Sixteen rounds of swaps on a nanobody against YaeO

The target is the Rho-specific inhibitor of transcription termination (YaeO) from Planctobacterium marinum, and the binder is a nanobody.

Target sequence: MLSCDLHDYLEIICMFHYEVSITLKNDTDIDGKALDVGLNAERQEVLTLESKSGIEAVLVEQIKLIEVLTPGARFKQVSLV
Starting nanobody sequence: QVQLVESGGGLVQPGGSLRLSCAASGFGDSILIMYWVRQAPGKGPEWLSHMGVENGATKYTDSVKGRFTISRDNAKNTLYLQMNSLKPDDTAVYYCVALVFDGDLRRYWGQGTQVTVSS

This is the structural model for those sequences.
């Protein structure tokens, strides 16, 4: 389960559609514009992104780090571990 | 000193309308998102709607979509909730909440305003 502070960061990232680079726990990267955070059918928290290849859904529990690429954003990164 | 003050609650008949206000003071430009949250007797808090202050983007929970409208007067730094087609199930204390970034994320809650929908 995501902590209240971490969920707030995700909500901000999605509300303002920040461009982000996401590092997964398996050390692969996904880049894109954050669109939404919510629950899937299995009640797992999912971050939805618009990447160059289309709309992608990422399980929040698989995320290690989010780097914020949008200029002028109030914070530059969020560690989920 | 930061402060959120809700107003506009009261007693209203089913099908009626109310407009809630939340005056924010002392925050400068640090508020990122403002929320309306309600708590009915014997229930946990229920998120209803929120608005991104800088871009005006809004989101609503399904139970209030089409009946409630969130808006903000930037000049007055005041958040509103227009509530139409009120039902007895809407009876609750309504809270204004601000998500603030000033080096750290912080949540501030107002005192709440009572809305009672009854014949």

Everything below, structures and binding outcomes alike, was computed and never measured at the bench. Residues are numbered sequentially along each chain.

Following leucine in place of Ile31 and lysine in place of Arg107, binding to the target was predicted to be enhanced. Ile31, in CDR1, had no steady contact, and its leucine replacement only grazed the target's Arg74. Arg107, in CDR3, formed a salt bridge with the target's Asp8, and lysine, also positively charged, kept it. These contacts don't explain the gain, and the two swaps can't be separated. Both were carried forward.

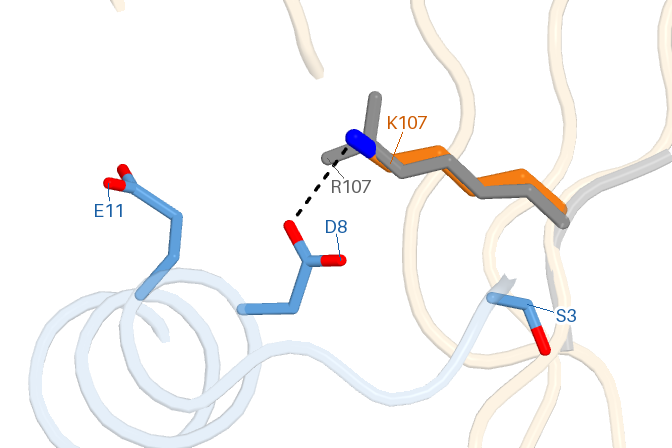
Lysine in place of the binder's Arg107, with target residues Ser3, Asp8 and Glu11; the old side chain is gray, the new one orange and the target blue. In every panel, a dashed line is a polar contact in that particular model; the description keeps to bonds found in a majority of the models.

For the candidate with leucine in place of Lys59 and methionine in place of Asp104, the interface with the target was predicted to bind far worse. Lys59, in CDR2, had formed salt bridges with the target's Glu11 and Asp36, and its side chain hydrogen-bonded to the backbone of Val37. Asp104, in CDR3, had touched nothing steadily. The model found no arrangement it could trust for the new pair. Leucine carries no charge to offer two acids, which probably contributed. The parent sequence stood.

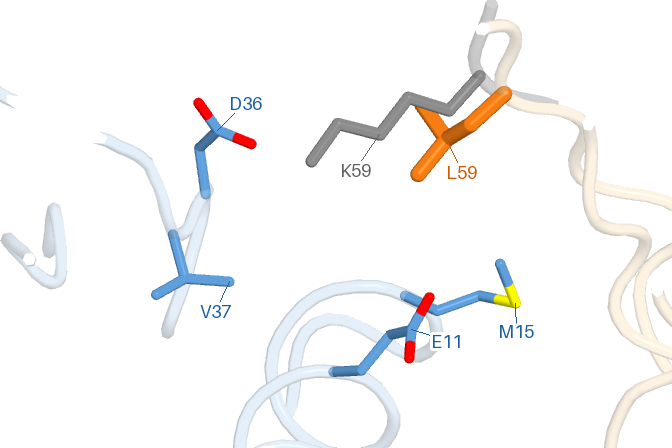
Leucine in place of the binder's Lys59, with target residues Glu11, Met15, Asp36 and Val37.

Following arginine in place of Glu54 and valine in place of Phe101, the binder–target complex showed severely impaired predicted binding. Glu54, in CDR2, had held the target's Arg74 in a salt bridge, while Phe101, in CDR3, had rested against Tyr9, Arg74 and Phe75. The modelled complex lost its definition, so no new contacts can be read. Arginine would set positive charge against positive charge at Arg74, a likely problem, though the smaller valine may have hurt too. Neither swap was kept.

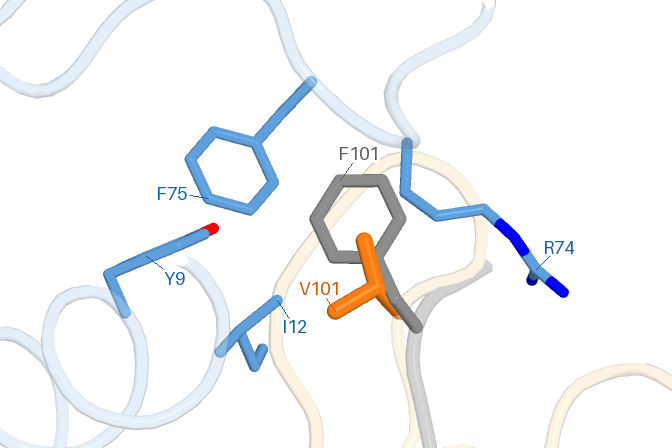
Valine in place of the binder's Phe101, with target residues Tyr9, Ile12, Arg74 and Phe75.

Modeling suggested that, upon placing tyrosine at Ser30, tyrosine at Ala57 and glutamine at Leu99, the binder lost a great deal of affinity for the target. Ser30 (CDR1) had only brushed Arg74, and Ala57 (CDR2) had only brushed Met15. Leu99, in CDR3, had a fuller role, nestling against the target's Asp8 and Ile12. Polar glutamine is a poorer match for Ile12, which may have mattered, but three swaps came at once and none can be singled out here. The parent sequence was unchanged.

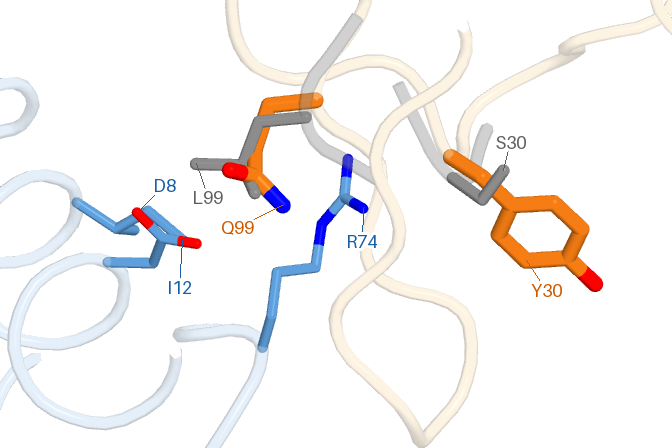
Glutamine in place of the binder's Leu99 and tyrosine in place of Ser30, with target residues Asp8, Ile12 and Arg74.

With alanine in place of Ser30 and methionine in place of Leu105, the interaction was predicted to be essentially undisturbed. Alanine grazed Arg74 just as serine had. In CDR3, Leu105 had sat against the target's Asp8 and Tyr9; methionine kept both and added Ile12. Leucine and methionine are both sizeable and hydrophobic, which probably explains the easy exchange. With no clear gain, the parent sequence stayed as it was.

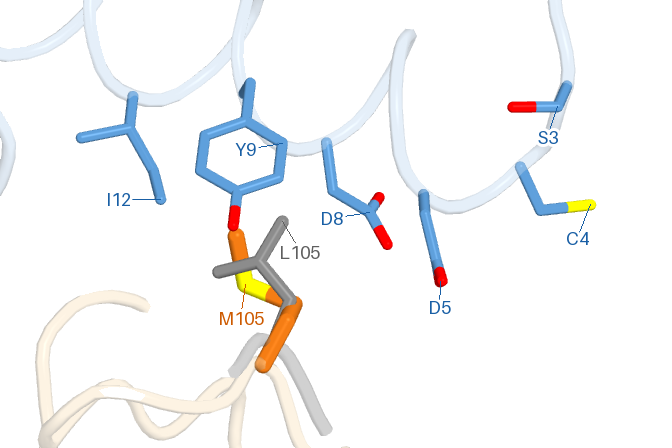
Methionine in place of the binder's Leu105, with target residues Ser3, Cys4, Asp5, Asp8, Tyr9 and Ile12.

Next came isoleucine in place of Glu54 and glutamine in place of Leu105; relative to the parent sequence, predicted binding deteriorated sharply. Glu54 had paired with the target's Arg74, and Leu105 had covered Asp8 and Tyr9. No dependable pose emerged for the replacements. Isoleucine can't form a salt bridge and glutamine is far less hydrophobic than leucine, so either loss could be responsible. Both swaps were dropped.

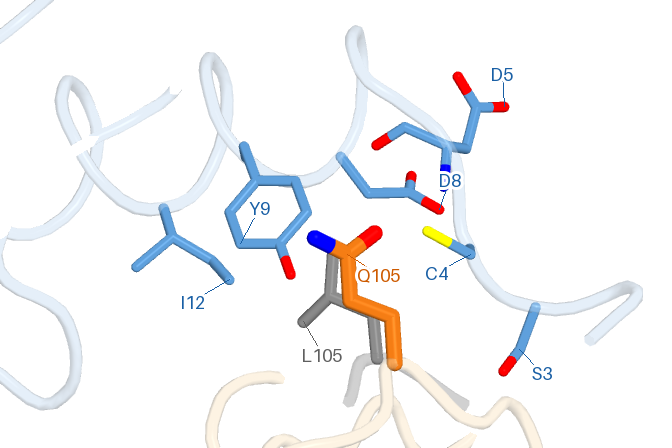
Glutamine in place of the binder's Leu105, laid onto the earlier design's pose, with target residues Ser3, Cys4, Asp5, Asp8, Tyr9 and Ile12.

Following methionine in place of Leu31, tryptophan in place of Val53 and arginine in place of Lys107, binding to the target was predicted to be reduced. Methionine lost leucine's light touch on Arg74. In CDR2, tryptophan met Phe16 no more firmly than valine had, despite its size. Arginine preserved the salt bridge with the target's Asp8. These small differences don't account for the decline, and the parent sequence kept Leu31, Val53 and Lys107.

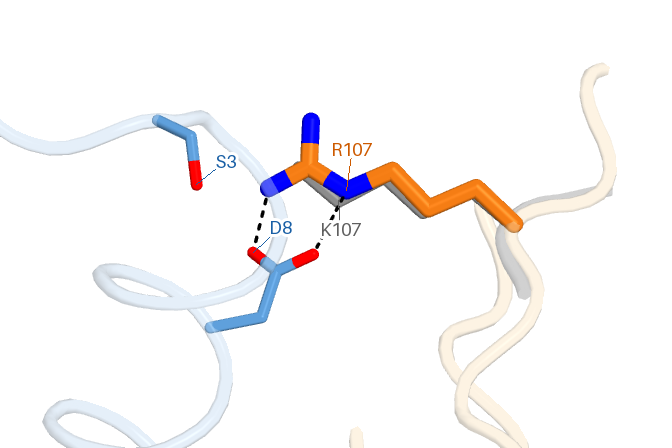
Arginine in place of the binder's Lys107, with target residues Ser3 and Asp8.

For the candidate with asparagine in place of Lys107, the interface with the target was predicted to bind far worse. This swap was made alone, so the result belongs to it. Lysine had formed a salt bridge with the target's Asp8; asparagine is neutral and can't, which is the likely reason the model no longer settled on a credible complex. Lys107 stayed.

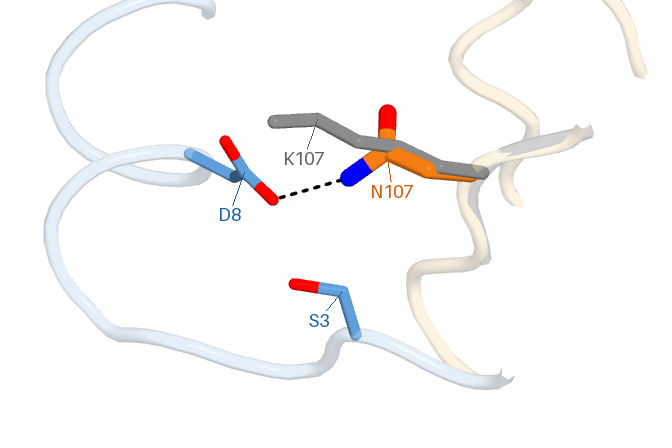
Asparagine in place of the binder's Lys107, with target residues Ser3 and Asp8.

Following threonine in place of Ile33, the binder–target complex showed impaired predicted binding. This CDR1 isoleucine had lain against the target's Glu11, Ile12 and Met15. Threonine held on to Ile12 and Met15 and reached Phe16, but lost Glu11. Elsewhere, Leu105 and Lys107 gained contact with Cys4, while Phe101 let go of Tyr9. Threonine is smaller and more polar, so it probably suits this largely hydrophobic patch less well. Ile33 was retained.

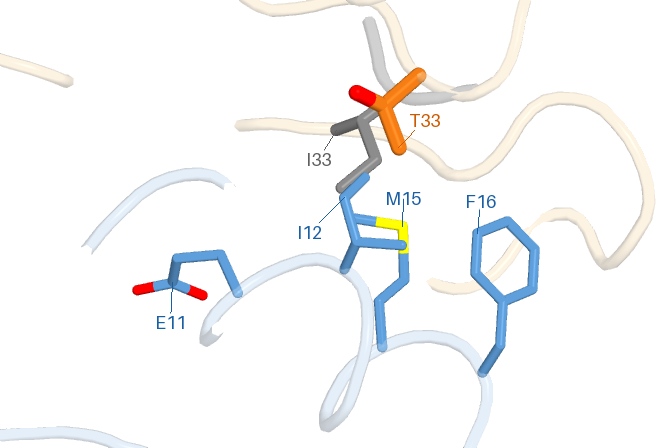
Threonine in place of the binder's Ile33, with target residues Glu11, Ile12, Met15 and Phe16.

Modeling suggested that, upon placing alanine at Gly52, tyrosine at Ala57 and leucine at Phe101, the binder gained affinity for the target. In CDR2, Ala52 settled against Met15 and Phe16, which glycine had only skimmed, and Tyr57 lay against Met15 and His17. In CDR3, Leu101 kept Arg74 and Phe75 but gave up Tyr9. Around them, Leu32 gained Phe16 and Lys59 gained Met15, while Asn55 lost Phe16. The added CDR2 surface may have outweighed the losses, though the swaps weren't tested apart. All three joined the parent sequence.

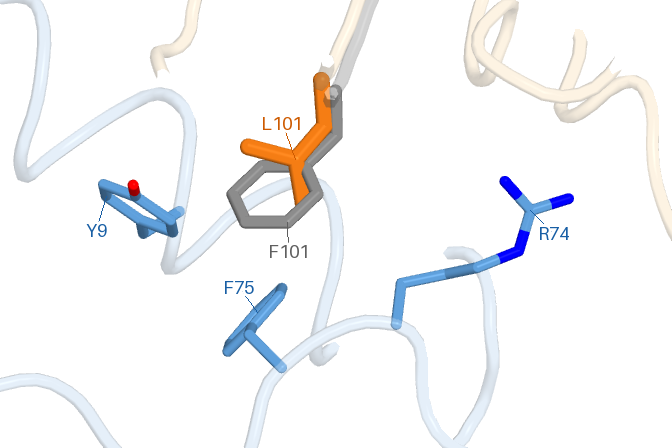
Leucine in place of the binder's Phe101, with target residues Tyr9, Arg74 and Phe75.

With tyrosine in place of Ser30, the interaction was predicted to be practically undisturbed. The larger aromatic ring still did no more than graze the target's Arg74, so its extra size apparently found little to work with. Tested alone, the swap looked harmless, which makes it a less likely culprit in the earlier failure it shared with Gln99 and Tyr57. Ser30 remained in the parent sequence.

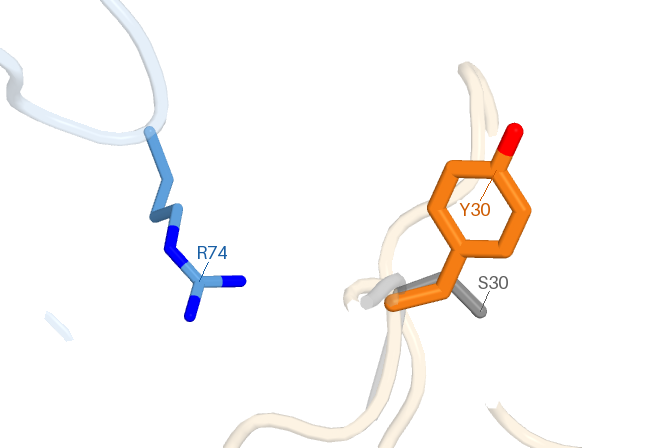
Tyrosine in place of the binder's Ser30, with target residue Arg74.

Another candidate carried threonine in place of Leu32, valine in place of Tyr35 and phenylalanine in place of Tyr57; relative to the parent sequence, predicted binding deteriorated badly. Leu32, in CDR1, had covered the target's Ile12, Phe16 and Arg74. Tyr35, also in CDR1, had lightly touched Asp8, and Tyr57 had lain against Met15 and His17. The new contacts couldn't be resolved. Threonine offers less hydrophobic surface than leucine, a plausible weakness, but the blame can't be divided. None of the three was adopted.

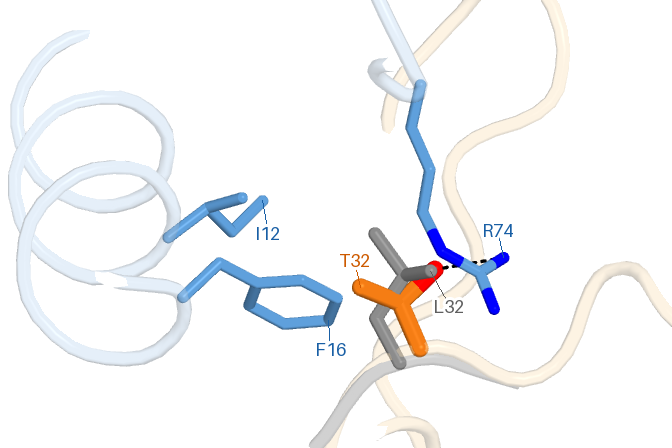
Threonine in place of the binder's Leu32, with target residues Ile12, Phe16 and Arg74.

Following tryptophan in place of Asn55, valine in place of Tyr57 and alanine in place of Leu105, binding to the target was predicted to be drastically reduced. Asn55, in CDR2, had used its side chain to hydrogen-bond to the backbone of Met15, something tryptophan is poorly equipped to replace. Tyr57 had contacted Met15 and His17, and Leu105 had covered Asp5, Asp8 and Tyr9. The model gave no reliable picture of the altered interface, and the parent sequence held.

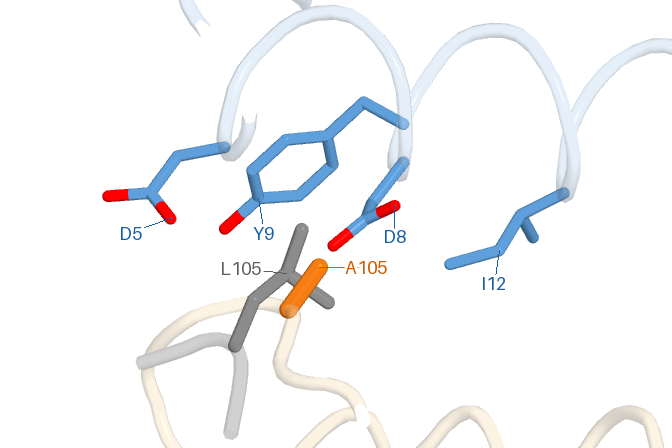
Alanine in place of the binder's Leu105, with target residues Asp5, Asp8, Tyr9 and Ile12.

For the candidate with tryptophan in place of Asp29, asparagine in place of Tyr57 and tryptophan in place of Leu105, the interface with the target was predicted to bind far worse. Asp29, in CDR1, had hydrogen-bonded to Arg74 through its backbone, so its side chain was not the part making that bond. Tyr57 had rested on Met15 and His17, and Leu105 on Asp5, Asp8 and Tyr9. Tryptophan is much bulkier than leucine and may not have fitted at position 105. With no trustworthy pose, that remains a guess, and all three swaps were set aside.

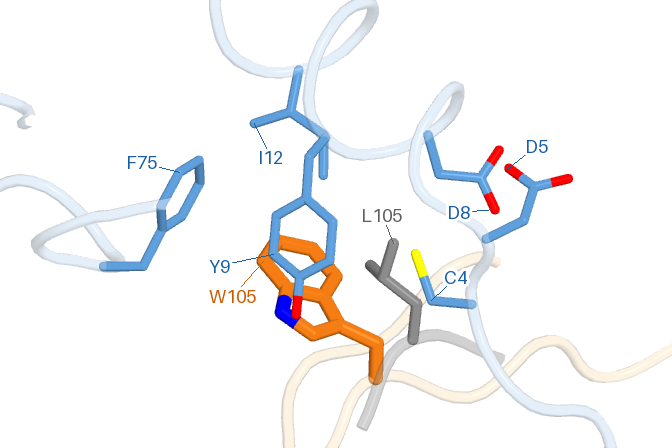
Tryptophan in place of the binder's Leu105, with target residues Cys4, Asp5, Asp8, Tyr9, Ile12 and Phe75.

Following phenylalanine in place of Lys59 and glutamine in place of Leu101, the binder–target complex showed severely impaired predicted binding. Lys59 had bridged the target's Glu11 and Asp36 and leaned on Met15, while Leu101 had contacted Arg74 and Phe75. The model could not place the new interface with any assurance. Phenylalanine might still suit Met15, but it has no charge for the two acids, a likely part of the trouble. Lys59 and Leu101 stayed.

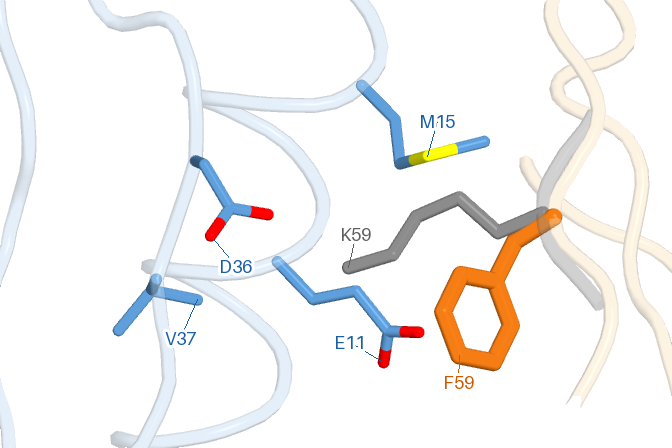
Phenylalanine in place of the binder's Lys59, with target residues Glu11, Met15, Asp36 and Val37.

Modeling suggested that, upon placing alanine at His50, the binder gained affinity for the target. His50, in CDR2, had hydrogen-bonded to the target's Glu11 and rested on Met15. Alanine kept only Met15, yet Tyr35 now hydrogen-bonded to Glu11 and lay against it. The smaller side chain may have let the tyrosine take over that role. As the only swap made, it earns the credit, and it was carried forward.

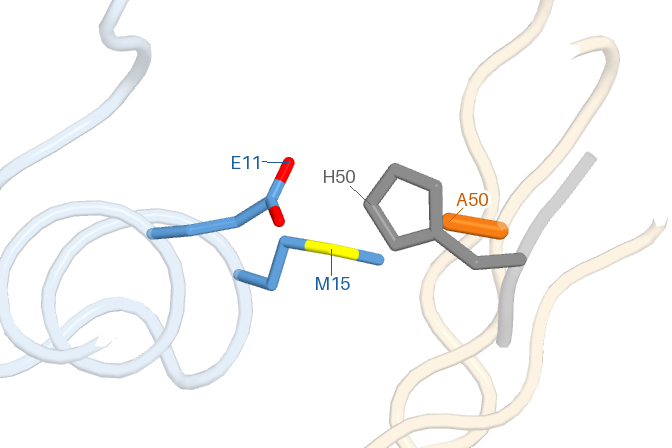
Alanine in place of the binder's His50, with target residues Glu11 and Met15.

That last candidate was the best overall, predicted to bind far better than the starting nanobody. It combined Leu31, Ala50, Ala52, Tyr57, Leu101 and Lys107.

Final nanobody sequence: QVQLVESGGGLVQPGGSLRLSCAASGFGDSLLIMYWVRQAPGKGPEWLSAMAVENGYTKYTDSVKGRFTISRDNAKNTLYLQMNSLKPDDTAVYYCVALVLDGDLRKYWGQGTQVTVSS

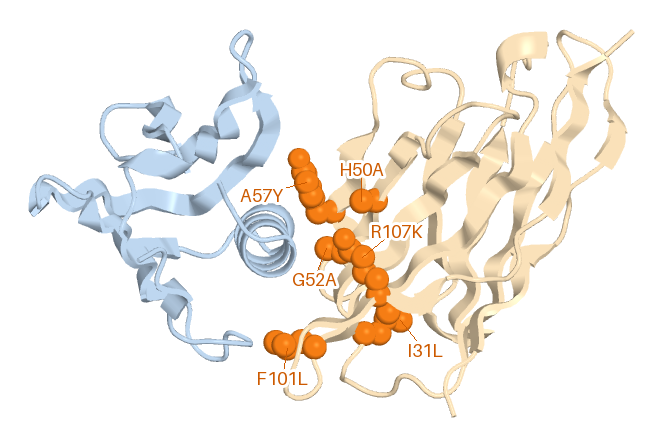
The whole final complex, with the target in pale blue, the binder in pale orange and the side chains that differ from the start as orange spheres.

What does this target want from a binder? The predictions favor charges that answer its own. Position 107 needs a positive side chain facing Asp8: neutral asparagine failed there on its own, while arginine and lysine both kept the salt bridge. Lys59, facing Glu11 and Asp36, and Glu54, facing Arg74, look similarly valuable, although their replacements were always tested alongside other swaps.

Between those charges, the predictions favor hydrophobic side chains. Isoleucine at 33 did better than threonine in a direct test. Leucines at 32, 99 and 105 are worth keeping, with methionine apparently acceptable at 105; glutamine, alanine and tryptophan at 105 appeared only in failed combinations. At 101, leucine came with a gain, while valine and glutamine came with losses, again in company.

In CDR2, small alanines at 50 and 52 and a tyrosine at 57 are favored around Met15, with the clearest evidence at 50. Keeping Tyr35 free to reach Glu11, and Asn55 to reach the backbone of Met15, also seems prudent. Position 30 appears forgiving and offers little to gain. Above all, the predictions advise against removing a charge that faces an opposite charge, or putting polar groups where the target presents a hydrophobic surface.